Q: The target is a flavodoxin-like domain-containing protein, with this sequence: MNALIVYESMFGNTRTLAEAIADGLTTQGVDARVTLAYDAPADLSDYALVIVGAPTHAHSLPRTTSRTEAAAWAADPTKELTLEPMAGASGVREWLKRIWLVGDPHFAVFSTRADIPSIFSGDACKAMTKGLKRRLARVDSHADFLVGLDNRLLEGEETRAREWASGLVPLPIA

The starting design is a 66-residue minibinder: EIQEHNYGNLYGLMVPFEFEGEKWAIVLTIRREKKKLEIALELRKLNKETGDYDVVDEELFEIPLQ

The predicted pose of the binder on its target:
Amino acid sequence: MNALIVYESMFGNTRTLAEAIADGLTTQGVDARVTLAYDAPADLSDYALVIVGAPTHAHSLPRTTSRTEAAAWAADPTKELTLEPMAGASGVREWLKRIWLVGDPHFAVFSTRADIPSIFSGDACKAMTKGLKRRLARVDSHADFLVGLDNRLLEGEETRAREWASGLVPLPIA
Amino acid sequence: EIQEHNYGNLYGLMVPFEFEGEKWAIVLTIRREKKKLEIALELRKLNKETGDYDVVDEELFEIPLQ
Repeated sequence: MNALIVYESMFGNTRTLAEAIADGLTTQGVDARVTLAYDAPADLSDYALVIVGAPTHAHSLPRTTSRTEAAAWAADPTKELTLEPMAGASGVREWLKRIWLVGDPHFAVFSTRADIPSIFSGDACKAMTKGLKRRLARVDSHADFLVGLDNRLLEGEETRAREWASGLVPLPIA
Repeated sequence: EIQEHNYGNLYGLMVPFEFEGEKWAIVLTIRREKKKLEIALELRKLNKETGDYDVVDEELFEIPLQ
């Protein structure tokens, strides 16, 4: 079983989750590849499982303006943030317009969001699910992971992501 | 060239064409559900940087089955 994990990250939190998800899948015997949305293929026929992850910006997926704002935050040394490679480039929102279902993979989505009630932060999972469904893809599962006021994942979220990923493999493959 | 594939309950058809010096494609996707067909009809434009056809507009509709 081949899985692809496609992510966009501004400060590394979503990358950390993508790597934890890959570890969870590998523990289940799944061959998992992690890639930035910028580099991700439009043809998904080699994969039985495709997992998509992005930070939540203004209740939705990042866009050009919100990516610019994130870069400005990282430029402030008092924030102690490091901007990820390609953080200002095209991401998950743009990639979802490129994909074409060949082979009909199963999809799952994950996001980061602020540690407040989701009605106030929103959740990028909704936007990703909608974008995938417009391509007639099926989304089997979703998960959101919390980031504190310091723009860092809350303790335990990386472990929770690994455990969530293990549950995405409903049958042993061998 | 025209691309066509069948995969279980999913049918896909991509029809490339040129119009006014630009490369486009019509993409049809049909998924059969138990009680309906879900249909996506897309207009795509060639992205010369990626070599892929990007969706620029779409319509979604369903046809009931019984």

What site does it face?

A: The binder's strands lie against two stretches of helix and loop on the target, Lys97 to Asp104 and Arg134 to Arg138. There, hydrophobic Trp100, Leu101, Val102 and Leu136 sit among charged residues, mostly positive. All structures and effects here are computational predictions, assessed at the interface rather than measured.

Q: Binder Met14, on strand 2, rests against target Trp100. Is Met14→Leu tolerated without loss of affinity?

A: No, predicted affinity falls, and the design has no reliable placement on the target. Branched leucine may fit the indole ring less well than flexible methionine. The starting sequence remains the working design, the one each new replacement builds on.

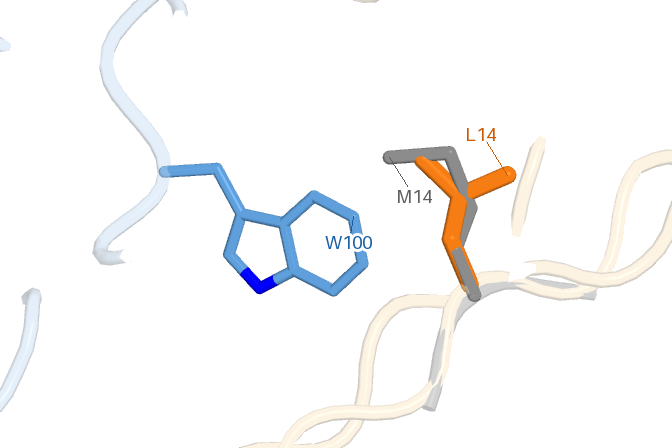
Met14→Leu beside target Trp100, with the old side chain gray, the new one orange and the target residue blue. Each close-up shows one of several predicted models, with close polar atoms joined by dashes; the text follows the consensus of the predictions, so the two can differ.

Q: Binder Glu33, on strand 3, makes no consistent target contact, while Glu42, on strand 4, forms a salt bridge with target Arg135. Is Glu33→Asp with Glu42→Lys worth synthesizing for tighter binding?

A: No, it is predicted to bind worse, so neither is kept. No dependable complex emerges. Lysine facing arginine plausibly turns attraction into repulsion, though the two replacements are not tested separately.

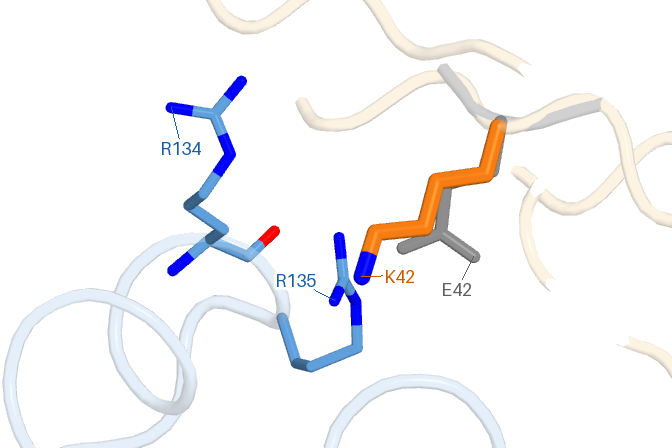
Glu42→Lys, overlaid on the earlier design's pose, near target Arg134 and Arg135.

Q: Binder Tyr7, on strand 1, touches target Gly103. Binder Arg31, on strand 3, pairs with target Asp104, hydrogen-bonds to the Leu136 backbone and lies against the similarly charged Arg138. Does Tyr7→Asn with Arg31→Leu gain affinity?

A: No, computed affinity drops, and the pair is discarded. The binder's position becomes uncertain. Leucine cannot make arginine's polar bonds, and asparagine offers less packing surface than tyrosine, so either could contribute.

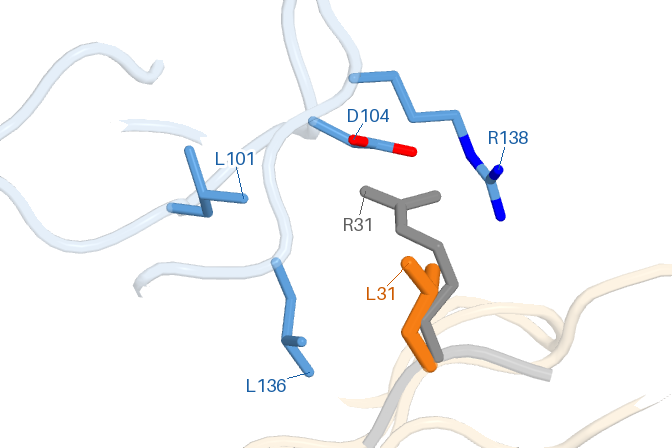
Arg31→Leu, overlaid on the earlier design's pose, near target Leu101, Asp104, Leu136 and Arg138.

Q: Binder Met14 contacts target Trp100, and binder Glu58, on strand 5, forms salt bridges with target Arg134 and Arg135. Does a design with Met14→Ile and Glu58→Gln bind less or more avidly than the working design?

A: Less avidly, by prediction, so it is set aside. It finds no convincing bound arrangement. Lost negative charge, a poorer fit against the tryptophan, or both could be responsible.

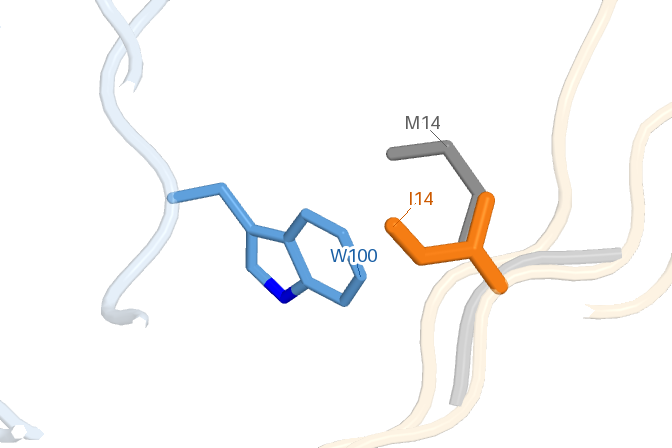
Met14→Ile, overlaid on the earlier design's pose, beside target Trp100.

Q: Binder Glu38, on strand 4, leans on target Leu136. Is Glu38→Trp tolerated together with Glu58→Gln, at the position bridging target Arg134 and Arg135?

A: No, modelled affinity is lost, and the working design stands. The docking is again uncertain. Tryptophan may crowd Leu136, and glutamine lacks the charge to pair with arginine, but their effects cannot be separated.

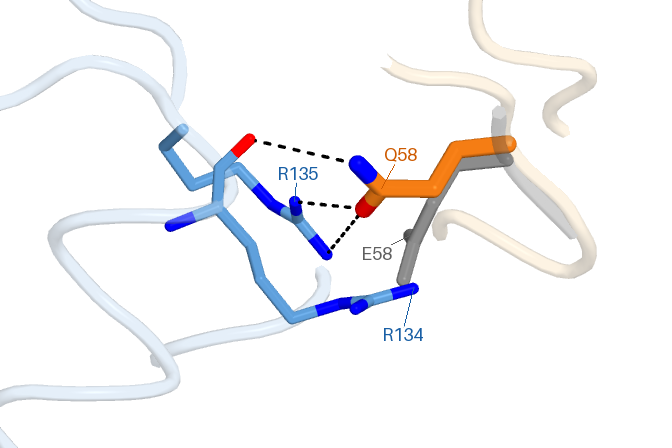
Glu58→Gln beside target Arg134 and Arg135.

Q: Is Glu58→Asn alone, opposite those same target arginines, worth synthesizing?

A: No, it is expected to bind worse and is not kept. It has no trustworthy placement either. As a lone replacement, it suggests that a neutral amide cannot stand in for an acid at this positive patch.

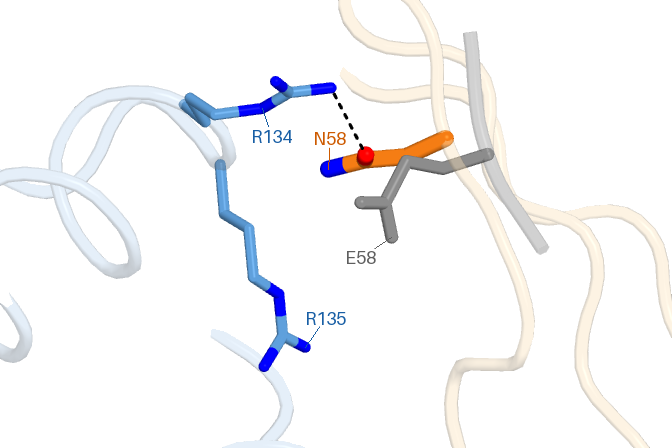
Glu58→Asn beside target Arg134 and Arg135.

Q: Binder Gly12, on strand 2, has no stable contact with the target. Is Gly12→Gln a gain-of-affinity replacement?

A: Yes, predicted affinity improves greatly, and this becomes the working design. Gln12 nestles against target Trp100 and Leu101 and hydrogen-bonds to the Leu101 backbone. Elsewhere, binder Asp52 gains packing against target Arg98. Glutamine probably fills space that glycine leaves empty, its methylenes meeting hydrophobic side chains while its amide reaches the backbone.

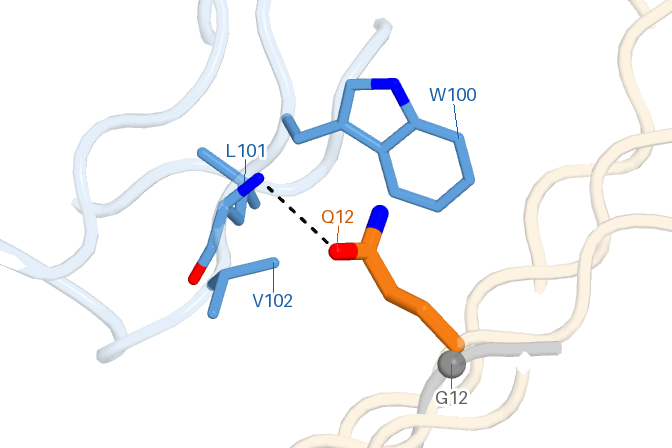
Gly12→Gln with target Trp100, Leu101 and Val102.

Q: Binder His5, on strand 1, touches target Trp100 and Val102, and binder Thr29, on strand 3, touches target Leu136. With His5→Tyr and Thr29→Gln, is binding less or more avid?

A: Less avid in the model, so neither is carried forward. Both new residues retain the old partners, and binder Gln29 and Tyr7 gain hydrogen bonds to the backbones of target Arg135 and Gly103, respectively. However, binder Gln12 loses its bond to target Leu101, and binder Glu38 loses contact with target Leu136. The new bonds may come at the cost of the existing fit.

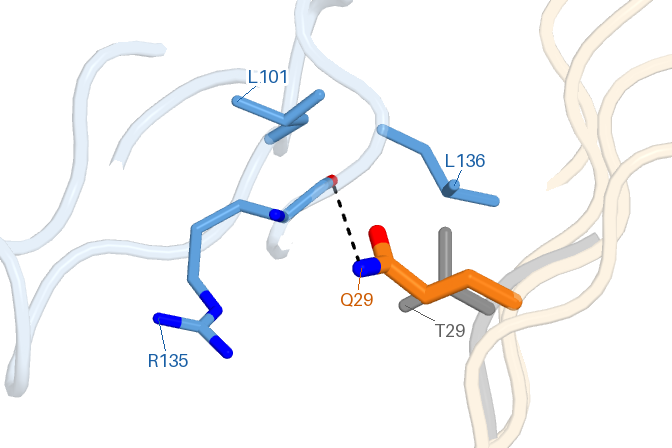
Thr29→Gln with target Leu101, Arg135 and Leu136.

Q: Binder Gln12 engages target Trp100 and Leu101. Binder Arg44, on strand 4, hydrogen-bonds to the target's Ile99 backbone, near its positive Arg135. Is Gln12→Tyr with Arg44→Ile tolerated?

A: No, predicted affinity falls sharply, and both are dropped. No reliable complex forms in the model. Isoleucine's side chain cannot hydrogen-bond, and tyrosine may be too bulky for glutamine's place, but the share of each is unknown.

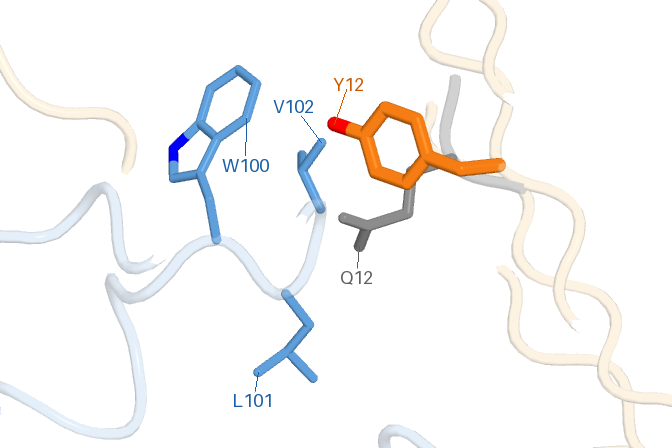
Gln12→Tyr with target Trp100, Leu101 and Val102.

Q: Binder Glu49 sits in a loop without lasting target contact. Is Glu49→Lys worth making for tighter binding?

A: Probably not; predicted binding looks unchanged, and the working design keeps glutamate. Lysine finds no regular partner either, which likely explains why reversing this charge matters so little.

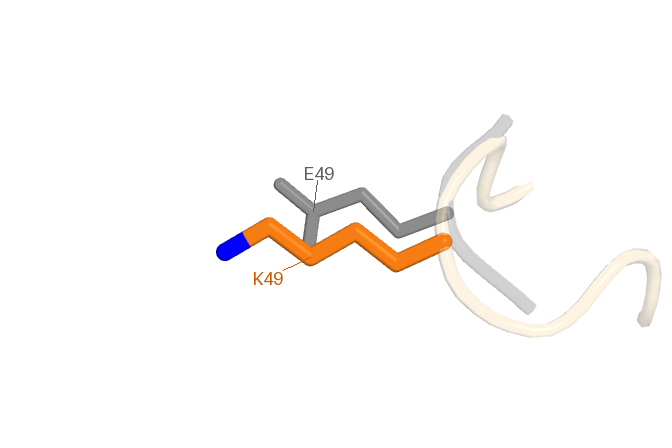
Glu49→Lys, with no target residue close enough to be drawn.

Q: Binder Tyr53, on strand 5, only grazes target Lys97 and Arg98. Does Tyr53→Trp gain affinity?

A: No, computed affinity is about the same, so tyrosine stays. Trp53 does reach target Trp100, and the contacts do not explain why that brings no benefit.

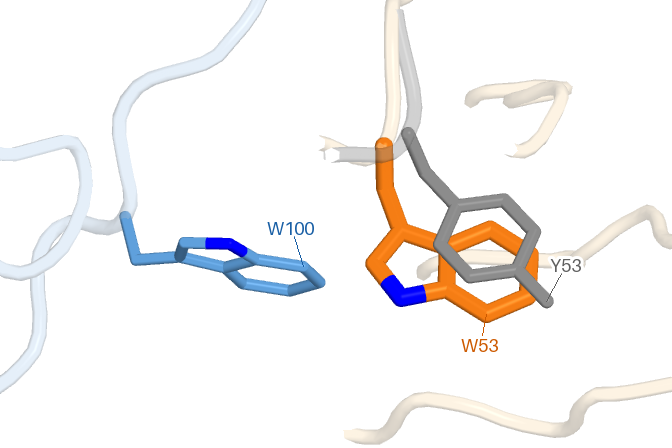
Tyr53→Trp beside target Trp100.

Q: Binder Leu10, on strand 2, lies against target Leu101 and Asp104. Does Leu10→Phe, combined with Tyr53→Trp at that lightly contacting position, give less or more avid binding?

A: Less avid, as modelled, and the working design is unchanged. Phe10 keeps leucine's partners, while Trp53 only brushes target Lys97 and Arg98. Binder His5 loses target Trp100, and binder Gln12 loses both its packing and its hydrogen bond with target Leu101. Since Tyr53→Trp alone is neutral, the larger phenylalanine is the likelier cause, perhaps by displacing its neighbours.

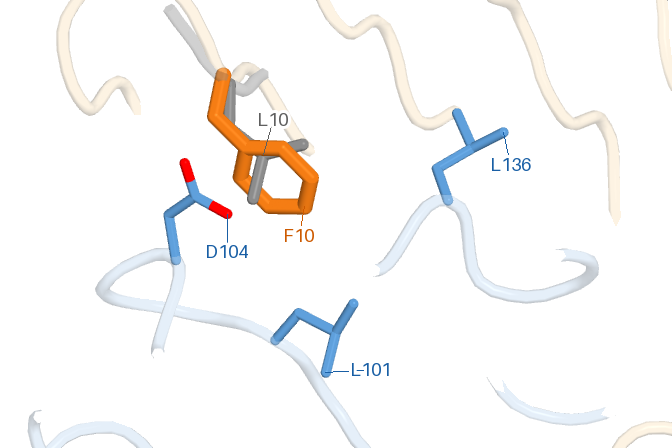
Leu10→Phe with target Leu101, Asp104 and Leu136.

Q: Binder Arg31 bonds to target Asp104 and the Leu136 backbone, alongside target Arg138. Is Arg31→Glu tolerated without loss of affinity?

A: No, the predicted loss is large, so arginine stays. The design has no well-defined bound position. Although glutamate might attract Arg138, it would repel Asp104 and cannot donate the backbone hydrogen bond, and those interactions apparently matter more.

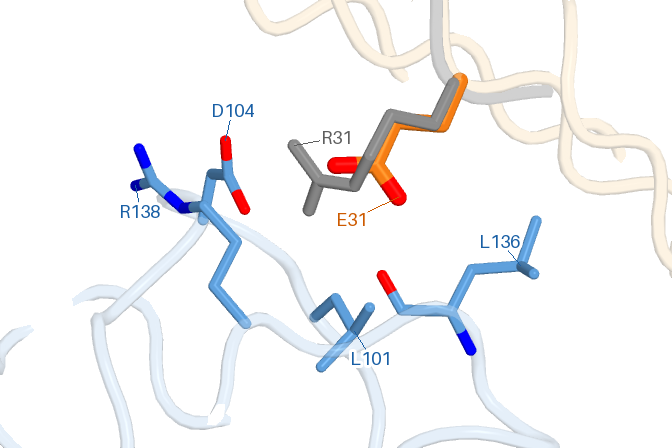
Arg31→Glu, overlaid on the earlier design's pose, near target Leu101, Asp104, Leu136 and Arg138.

Q: Binder His5 contacts target Trp100 and Val102, while binder Glu58 rests on target Arg134 and pairs with it and Arg135. Is His5→Tyr with Glu58→Asp worth synthesizing?

A: Yes, likely so: predicted binding improves, and both join the working design. Tyr5 touches the same residues as histidine, and Asp58 keeps both salt bridges without the packing on Arg134. A broader ring or a shorter acid may fit better, but the contacts do not settle which, and neither is tried alone.

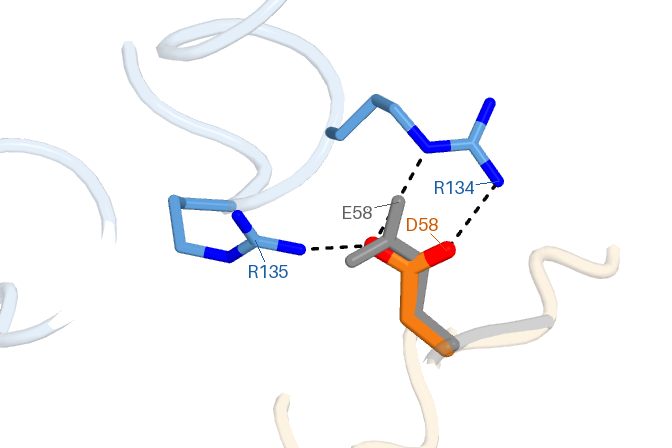
Glu58→Asp beside target Arg134 and Arg135.

Q: Binder Val27, on strand 3, touches target Trp100 in the starting design but now has no consistent partner. Binder Asp52, on strand 5, lies against target Arg98 and forms a salt bridge with it. Does Val27→Gly with Asp52→Ala gain affinity?

A: Yes, modelled affinity improves, and both are carried forward. Gly27 is only in faint contact with Trp100, Ala52 still rests on Arg98 without the salt bridge, and binder Arg44 gains packing against Trp100. Smaller side chains may let the surfaces settle together, though neither replacement can be credited individually.

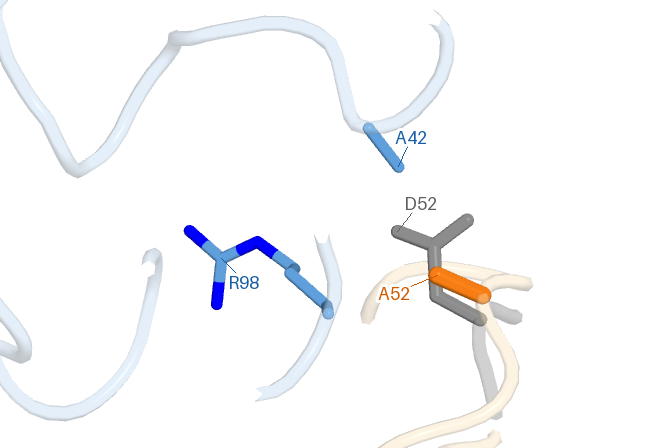
Asp52→Ala with target Ala42 and Arg98.

Q: Binder Glu38 touches target Leu136. Binder Val55, on strand 5, contacts target Arg135 and shares a backbone-to-backbone hydrogen bond with target Lys97. With Glu38→Ile and Val55→Trp, is binding less or more avid?

A: Far less avid, by prediction, so both are rejected. Those contacts persist and others appear, including Trp55 packing against Lys97. But binder Glu42 and Asp58 both lose their salt bridges to target Arg135, and binder Gln12 loses the hydrogen bond it now makes to the target's Val102 backbone. Tryptophan's bulk may disturb Arg135, although isoleucine could also contribute.

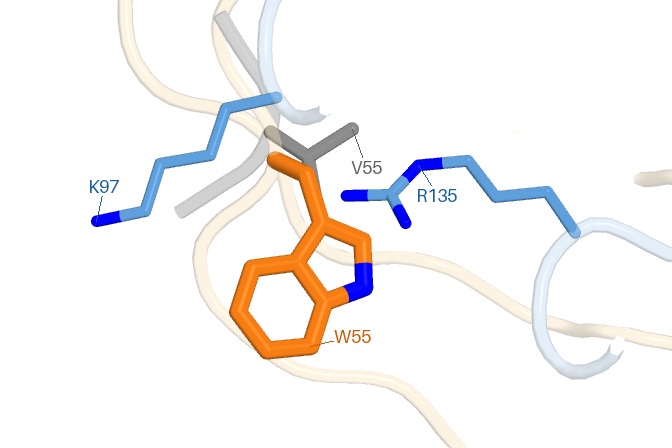
Val55→Trp with target Lys97 and Arg135.

Q: Which design is best overall?

A: The one carrying His5→Tyr, Gly12→Gln, Val27→Gly, Asp52→Ala and Glu58→Asp. It is predicted to bind far better than the starting design, and its interface is modelled with confidence. Its sequence is: EIQEYNYGNLYQLMVPFEFEGEKWAIGLTIRREKKKLEIALELRKLNKETGAYDVVDDELFEIPLQ

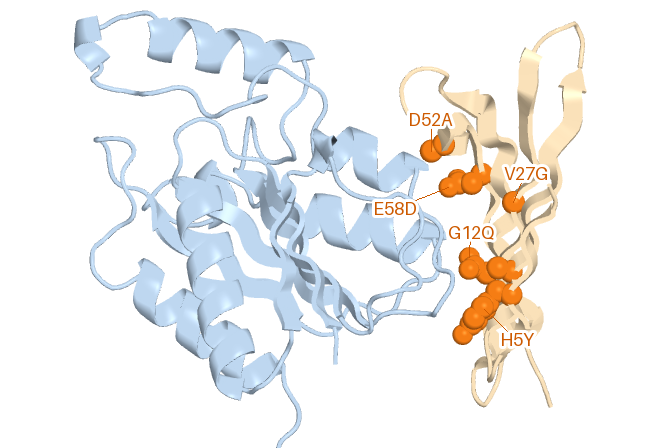
The whole final complex, with the target pale blue, the binder pale orange and side chains that differ from the start as orange spheres.

Q: What does this target want from a binder?

A: Around target Trp100 to Val102, the predictions favor glutamine at binder position 12, combining packing with a backbone hydrogen bond. Beside it, the best design has flexible Met14, aromatic Tyr5 and moderately sized Leu10, while binder Arg44 meets target Trp100 and the Ile99 backbone. Small residues at binder positions 27 and 52 are favored as a pair.

They also favor matched charges: binder Arg31 facing target Asp104, and acids at binder positions 42 and 58 facing the target's Arg134 and Arg135 patch. Designs that neutralize or reverse those charges fare worse, as do those with branched residues at binder position 14. Extra bulk at positions 10, 38 or 55 looks risky too, though it is tried only in combinations. The predictions favor preserving the Gln12 hydrogen bond and the salt bridges to target Arg135 over adding contacts at their expense.